How does a small protein grip a surface that mixes long, positively charged side chains with greasy ones? The target here, a ProQ/FINO family protein from Morganellaceae, poses that problem: its many lysines and arginines are comfortable in water, while its nonpolar side chains prefer cover.

The target sequence: MTRPILTLKKKSMAAEPLAREATKSARTKRSQEASKQSKKKNKADAHAKKKQYRIDRIAKHWTIFNEPEAKPLMIGIKEVMIAEVKDKGLDIPESHIKQGLRSYISRKTYLKALTLGGNRFDMNGRPKGEITPQQQALAKQMLVEWAKKKQQHK

The starting design, an 89-residue minibinder with two helices: SEADRLMARVRRLQRRINELDREDDRLKDIRAIYQDRAARARRTDPARYRELMRQARETNRQIAAVENMIDFLEDELEDTQDDLIMLLI

Backbone model:
């Protein structure tokens, strides 16, 4: 530390502690948080658009997927939809059915519908089975975990 | 249970994403320091300016790598959450 007379007066620019200077003013931190929040919103908007696009493709054939309220779906609905495509010669590939159903069920509004319990529905909106108490309880647990995640990201 | 396993995975993914989010913030603070020092040196010390801008570019590459990992893990988190909902079908 023989340079300390000048180093005590002035640190070399290469040796200046990055960690100390990284604790910038509250204004800079607020600007960084605002930019980060804007990027998260843009990503969420893109994901929502992609999900809706995939849902729209199956909603062309089955209007239940276009209804404003999400409905819990029957167990085995994918296989029944595929069978109808084959039987009626519908112009939709199996991959679009898989993607559309996964996009439909992945929405928070679908999880909320499961927490209410009650009936499940086929692709024609007819009741086909029920949400079991165990499934309802799991849906409620998942909704709680999602709320904790949003709280941490705030 | 499968539900317990998937819930544990959701929590692990969220914890890792939060860690990378803090690293992203730290790297952006460091990049801002290099850019600010470069701006002060631009007229009076061209060699220092160029070195500081090189450091800012390297930091920017690290930010991109962290943000790409966050995007990947967020996709995995979504897939894991979908798998949980699929247990309800």
């Amino acid at each position: 530390m023989t340079r300390p007379i000048l180093t005590l007066k002035k640190k070399s620019m290469a040796a200046e502690p990055l960690a100390r200077e990284a604790t910038k003013s509250a204004r800079t931190k607020r600007s960084q948080e605002a930019s980060k929040q804007s990027k998260k919103k843009n990503k969420a908007d893109a994901h929502a658009k992609k999900k809706q696009y995939r849902i729209d493709r199956i909603a062309k054939h089955w209007t239940i997927f276009n209804e404003p309220e999400a409905k819990p779906l029957m167990i085995g609905i994918k296989e029944v939809m595929i069978a109808e495509v084959k039987d009626k010669g519908l112009d939709i590939p199996e991959s679009h059915i898989k993607q559309g159903l996964r996009s439909y069920i992945s929405r928070k509004t679908y999880l909320k519908a499961l927490t209410l319990g009650g009936n499940r529905f086929d692709m024609n909106g007819r009741p086909k089975g029920e949400i079991t108490p165990q499934q309802q309880a799991l849906a409620k647990q998942m909704l709680v975990e999602w709320a904790k995640k949003k709280q941490q990201h705030k | 249970s499968e539900a317990d396993r998937l819930m544990a995975r959701v929590r692990r993914l969220q914890r890792r994403i939060n860690e990378l989010d803090r690293e992203d913030d730290r790297l952006k603070d460091i990049r801002a320091i290099y850019q600010d020092r470069a701006a002060r040196a631009r007229r009076t010390d061209p060699a220092r300016y160029r070195e500081l801008m090189r450091q800012a570019r390297e930091t920017n590459r690290q930010i991109a790598a962290v943000e790409n990992m966050i995007d990947f893990l967020e996709d995995e988190l979504e897939d894991t959450q979908d798998d949980l909902i699929m247990l309800l079908i």

All structures and binding effects described here come from computation, with nothing measured at the bench. Each mutant is compared with the parent sequence, meaning the best design so far.

## Positions 32 and 78

What do A32N and E78W do together? The mutant is expected to be a stronger binder, and it becomes the parent sequence. The binder's Glu78 forms a salt bridge with target Lys51, whereas tryptophan lies against target Lys43, Ala44 and His47. The new Asn32 only brushes target Thr28 and Gln32. The broad aromatic ring is a plausible source of the gain, but neither substitution is tested alone.

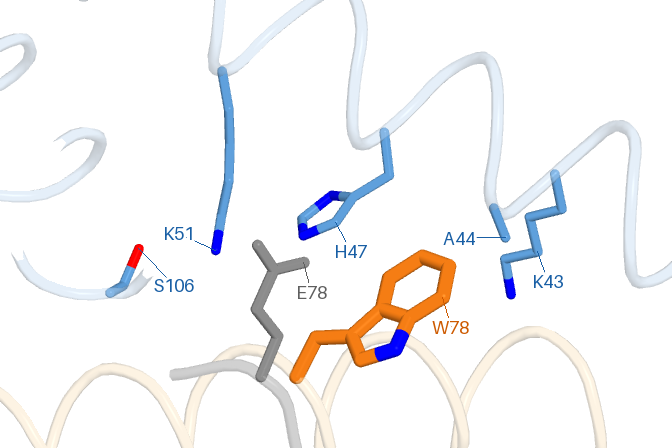
E78W, with the old side chain in gray, the new one in orange, and target residues including Lys43, Ala44, His47 and Lys51 in blue. The close-ups each come from a single predicted structure, whose polar contacts are dashed; the text counts only contacts that most of the models share.

## Positions 29 and 83

What happens when D29I and D83Q remove two acids? A far weaker binder is expected. In the parent sequence, Asp29 pairs with target Lys29 and Asp83 with target Arg102. The mutant cannot be placed reliably on the target, and losing either salt bridge, or both, could be why.

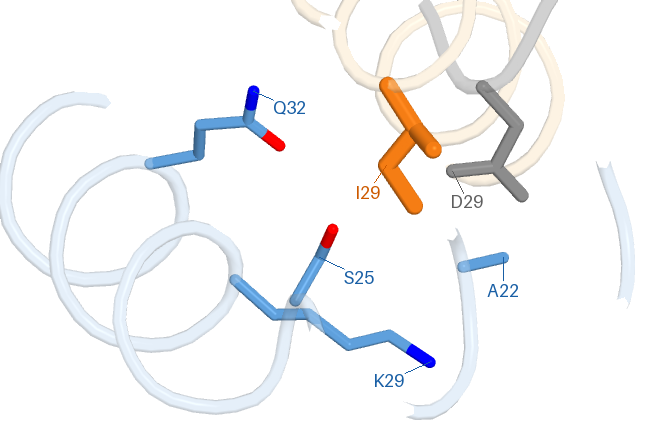
D29I beside target Ala22, Ser25, Lys29 and Gln32.

## Position 29

How does D29W fare alone? It is expected to make a weaker binder. Tryptophan rests on target Ser25 and hydrogen-bonds to it, but the salt bridge to target Lys29 is gone. Charge pairing seems to be worth more here than added surface.

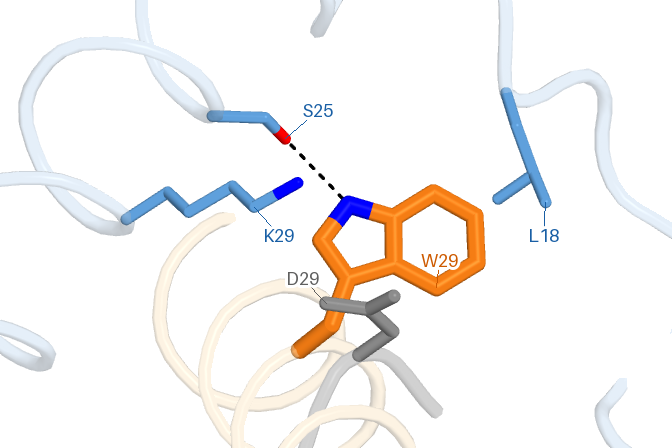
D29W with target Leu18, Ser25 and Lys29.

## Positions 7 and 88

What if methionine and leucine trade places, through M7L and L88M? The prediction is a weaker binder. The binder's Met7 lies against target Gln141, Met142 and Glu145, which leucine only grazes. Its Leu88 nestles among target Leu114, Gln135, Leu138, Ala139 and Met142; of these, methionine keeps Leu114 and Leu138, while the backbone hydrogen bond to target Arg120 survives. Both sites lose packing, suggesting that shape matters as well as greasiness.

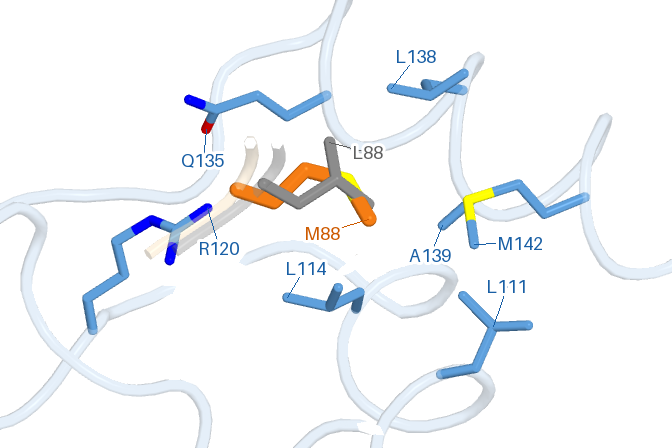
L88M among target Leu114, Arg120, Gln135, Leu138, Ala139 and Met142.

## Position 82

What does D82Y bring? This mutant is expected to be a much weaker binder. The binder's Asp82 forms salt bridges with target Lys51 and Arg102 and sits against target Ser106. No dependable complex emerges with tyrosine, which removes the charge and may also be too bulky.

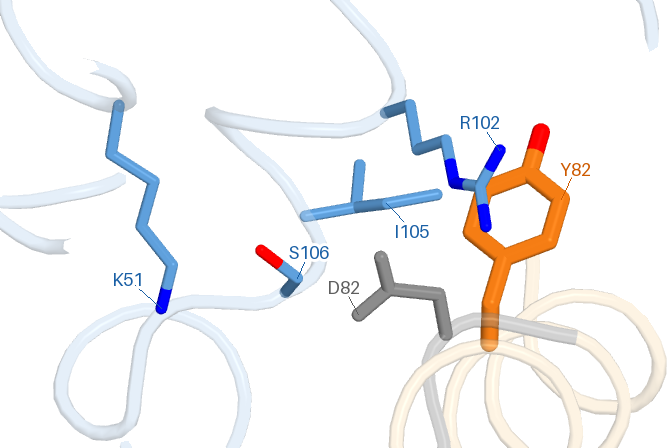
D82Y near target Lys51, Arg102, Ile105 and Ser106.

## Positions 36 and 88

How about D36H with L88Y? The pair is expected to give a far weaker binder. Histidine replaces an acid that pairs with target Lys24, and tyrosine brings a larger, polar-tipped ring to the leucine's seat by target Leu114 and Leu138. Either could be responsible, since the mutant's position on the target is uncertain.

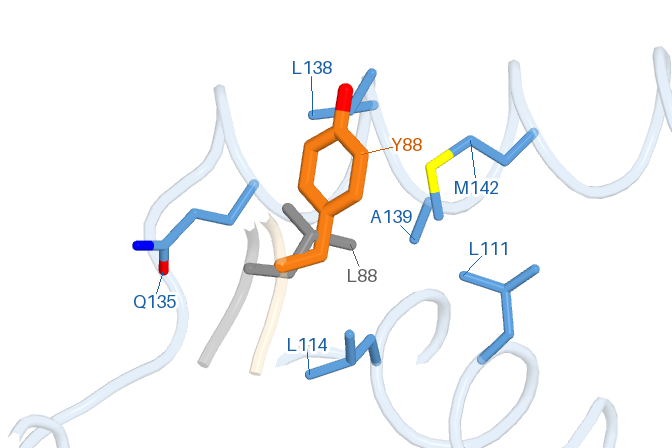
L88Y, overlaid on the parent sequence's pose, with target Leu111, Leu114, Leu138 and Met142.

## Position 86

Does M86Q change anything? Predicted binding stays about the same, and the parent sequence is kept. The binder's Met86 leans on target Arg102 and Ile105, and glutamine retains only the Ile105 contact. A polar side chain of similar length apparently serves about as well.

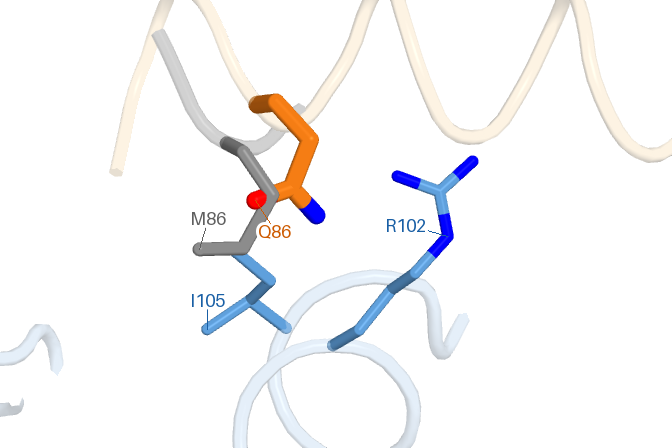
M86Q next to target Arg102 and Ile105.

## Positions 31 and 34

What comes of the conservative substitutions R31K and Y34F? The mutant is expected to be neither a stronger nor a weaker binder, and is set aside. The binder's Arg31 and Tyr34 merely skim target Gln32 and Ser12, respectively, and their replacements make no lasting contact. There seems little to lose at either spot.

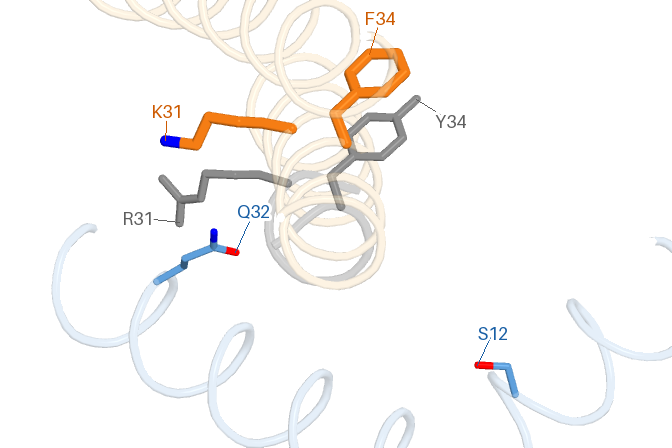
Y34F and R31K with target Ser12 and Gln32.

## Positions 34 and 48

And Y34M combined with R48H? A binder of similar strength is expected, so neither is carried forward. Methionine gives up the faint touch on target Ser12, while binder position 48 has no steady partner before or after. Both appear peripheral to the interface.

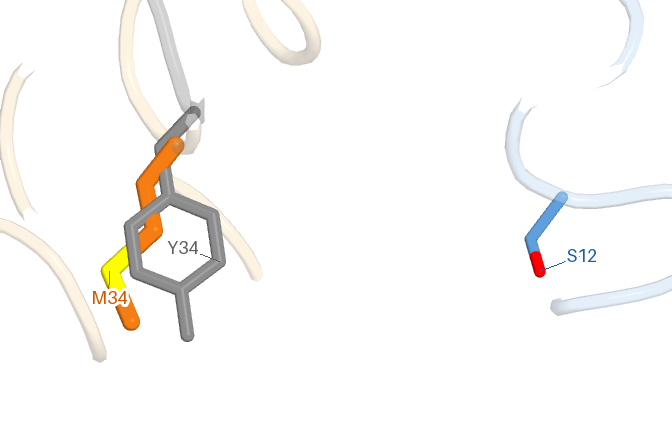
Y34M near target Ser12.

## Positions 31 and 71

What if R31K comes with D71I? The result is expected to be a much weaker binder, with no trustworthy placement on the target. The binder's Asp71 holds target Lys43 through a salt bridge and a backbone hydrogen bond, and isoleucine cannot supply the charge. Since R31K is tolerated alongside Y34F, D71I is the likelier cause, though it is not isolated.

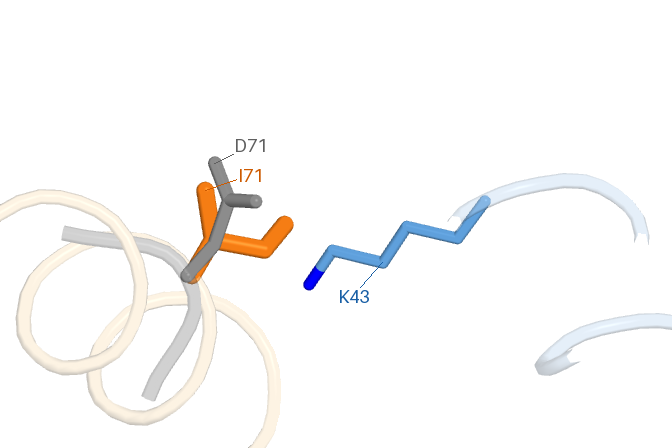
D71I beside target Lys43.

## Positions 28 and 84

Where do K28A and L84Y lead? They yield what is expected to be a far weaker binder. In the parent sequence, Lys28 lies along target Gln32, and Leu84 meets target Met142 and Trp146. Alanine may leave a gap, or tyrosine may crowd its hydrophobic neighbors; the mutant gives no reliable structure to settle the matter.

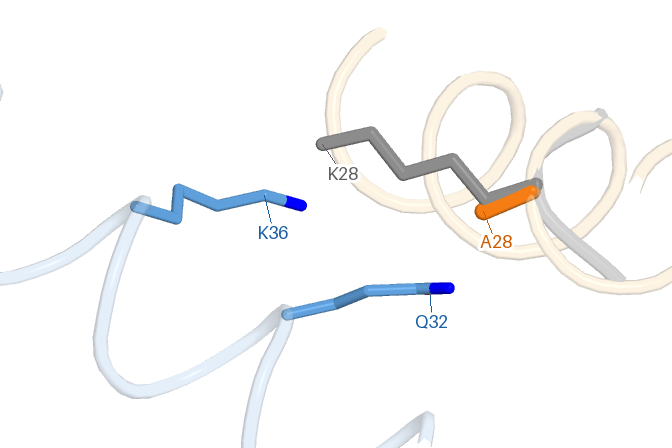
K28A, overlaid on the parent sequence's pose, with target Gln32 and Lys36.

## Position 28

What does reversing a charge with K28D do? The mutant is expected to be a weaker binder. Aspartate trades the contact with target Gln32 for a salt bridge to target Lys36. However, binder Asp21 loses its own bridge to that lysine, and binder Asp36 parts from target Lys24. The added acid may simply compete for a partner already taken.

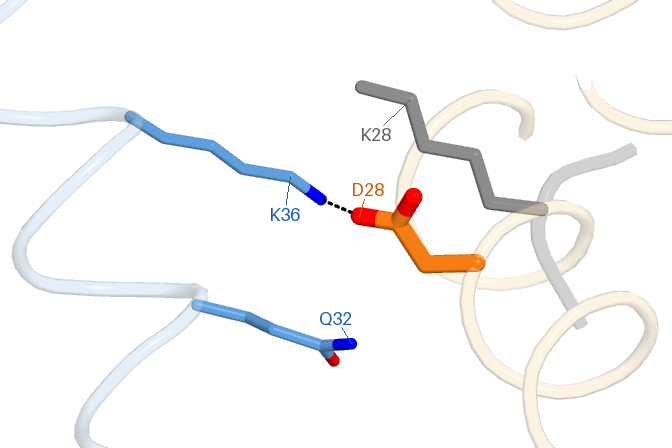
K28D with target Gln32 and Lys36.

## Positions 40 and 74

What follows when R40Y and E74Q remove opposite charges? A stronger binder is expected, and both substitutions join the parent sequence. The binder's Arg40 pairs with target Glu21, whereas tyrosine finds no steady partner. At binder position 74, a salt bridge to target Lys43 gives way to packing against the same residue. Binder Gln14 also gains contact with target Lys149, but these changes do not readily explain the improvement.

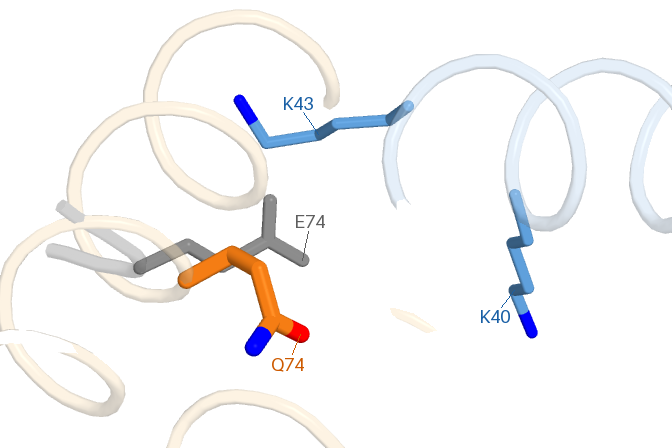
E74Q near target Lys40 and Lys43.

## Position 71

How much does the extra methylene of D71E matter? This mutant is expected to be a far weaker binder. In the current parent sequence, Asp71 only grazes target Lys43, and glutamate packs against it with the charge unchanged. The contacts do not account for so large a drop.

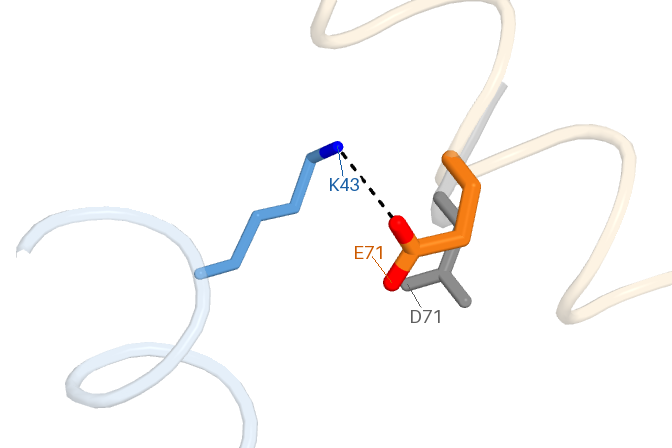
D71E alongside target Lys43.

## Position 85

What is the effect of trimming a side chain with I85A? It is expected to make a stronger binder, and the mutant becomes the parent sequence. Isoleucine touches target Ile105, Ser106, Met142 and Trp146, while alanine keeps just Ile105 and Ser106. Elsewhere, binder Asp82 and Asn18 gain hydrogen bonds to target Ser106 and Gln152, respectively. The smaller residue may let the helices settle more comfortably.

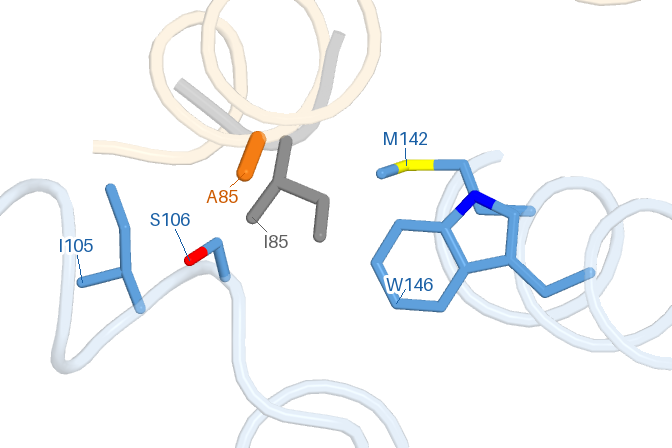
I85A among target Ile105, Ser106, Met142 and Trp146.

## Positions 33 and 71

Do I33L and D71N shift the balance? The mutant is expected to be about as strong a binder as the parent sequence, which stays. Leucine reaches target Met13, where isoleucine has no steady contact, and asparagine rests on target Lys43. Meanwhile, binder Asn18 loses its hydrogen bond to target Gln152. Gains and losses may cancel, but a charge at binder position 71 seems dispensable in this setting.

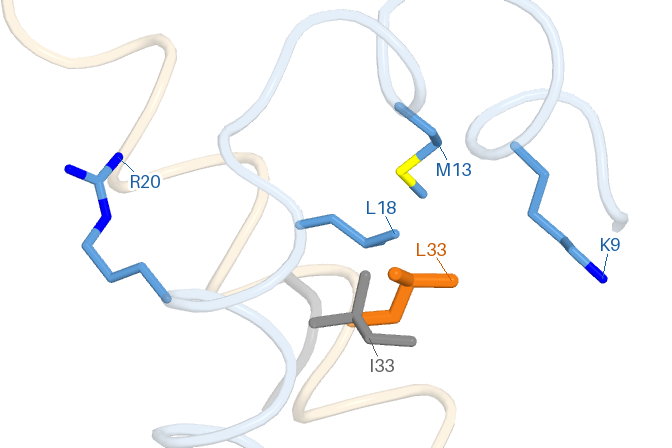
I33L with target Lys9, Met13, Leu18 and Arg20.

## Positions 18 and 26

What about N18R with R26K? Expected binding strength is essentially unchanged, and neither is kept. Arginine at binder position 18 still lies against target Gln152 but lacks asparagine's hydrogen bond, and lysine at 26 drops a hydrogen bond to the backbone of target Lys11. These bonds may add little, perhaps because water can replace them.

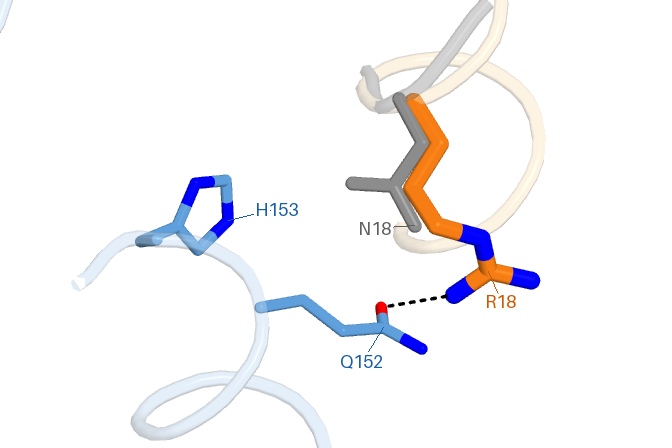
N18R beside target Gln152 and His153.

## What this target wants

The best design overall carries A32N, R40Y, E74Q, E78W and I85A. It is expected to be a far stronger binder than the starting design, and its interface is predicted with confidence.

Its sequence: SEADRLMARVRRLQRRINELDREDDRLKDIRNIYQDRAAYARRTDPARYRELMRQARETNRQIAAVENMIDFLQDELWDTQDDLAMLLI

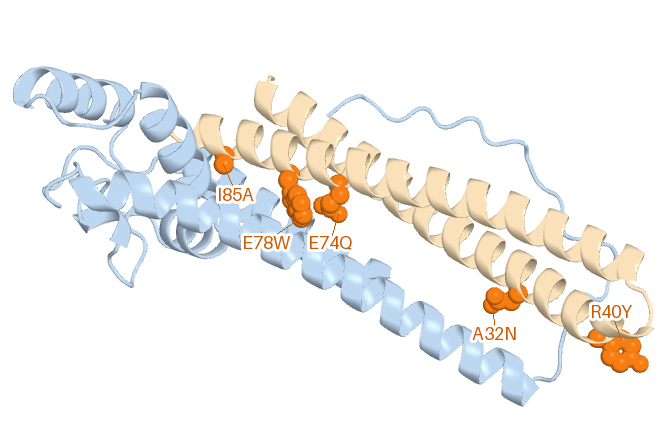
The whole final complex, with the target in pale blue, the binder in pale orange, and side chains that differ from the start as orange spheres.

The predictions favor acids placed opposite particular basic residues. On the binder's first helix, Asp29 meets target Lys29, Asp36 meets target Lys24, and Asp21, Asp24 and Asp25 gather around target Lys36. On its second, Asp79, Asp82 and Asp83 surround target Arg102. The clearest evidence is for Asp29 and Asp82, where single aromatic substitutions weaken predicted binding.

They also favor nonpolar side chains of well-matched size. In the best design, Leu88 sits by target Leu114 and Leu138, Met7 and Leu84 cover target Met142, and Trp78 lies against target Lys43 and His47, although each of these positions is varied only alongside another. At binder position 85, facing target Ile105 and Ser106, alanine is preferred to isoleucine. Binder positions 18, 26, 31, 33, 34, 48 and 86 look more forgiving.

The predictions argue against another acid at binder position 28, against glutamate and probably isoleucine at 71, and, more tentatively, against tyrosine at 84 or 88. On this surface, where a charge or a bulky group sits appears to matter more than how many the binder carries.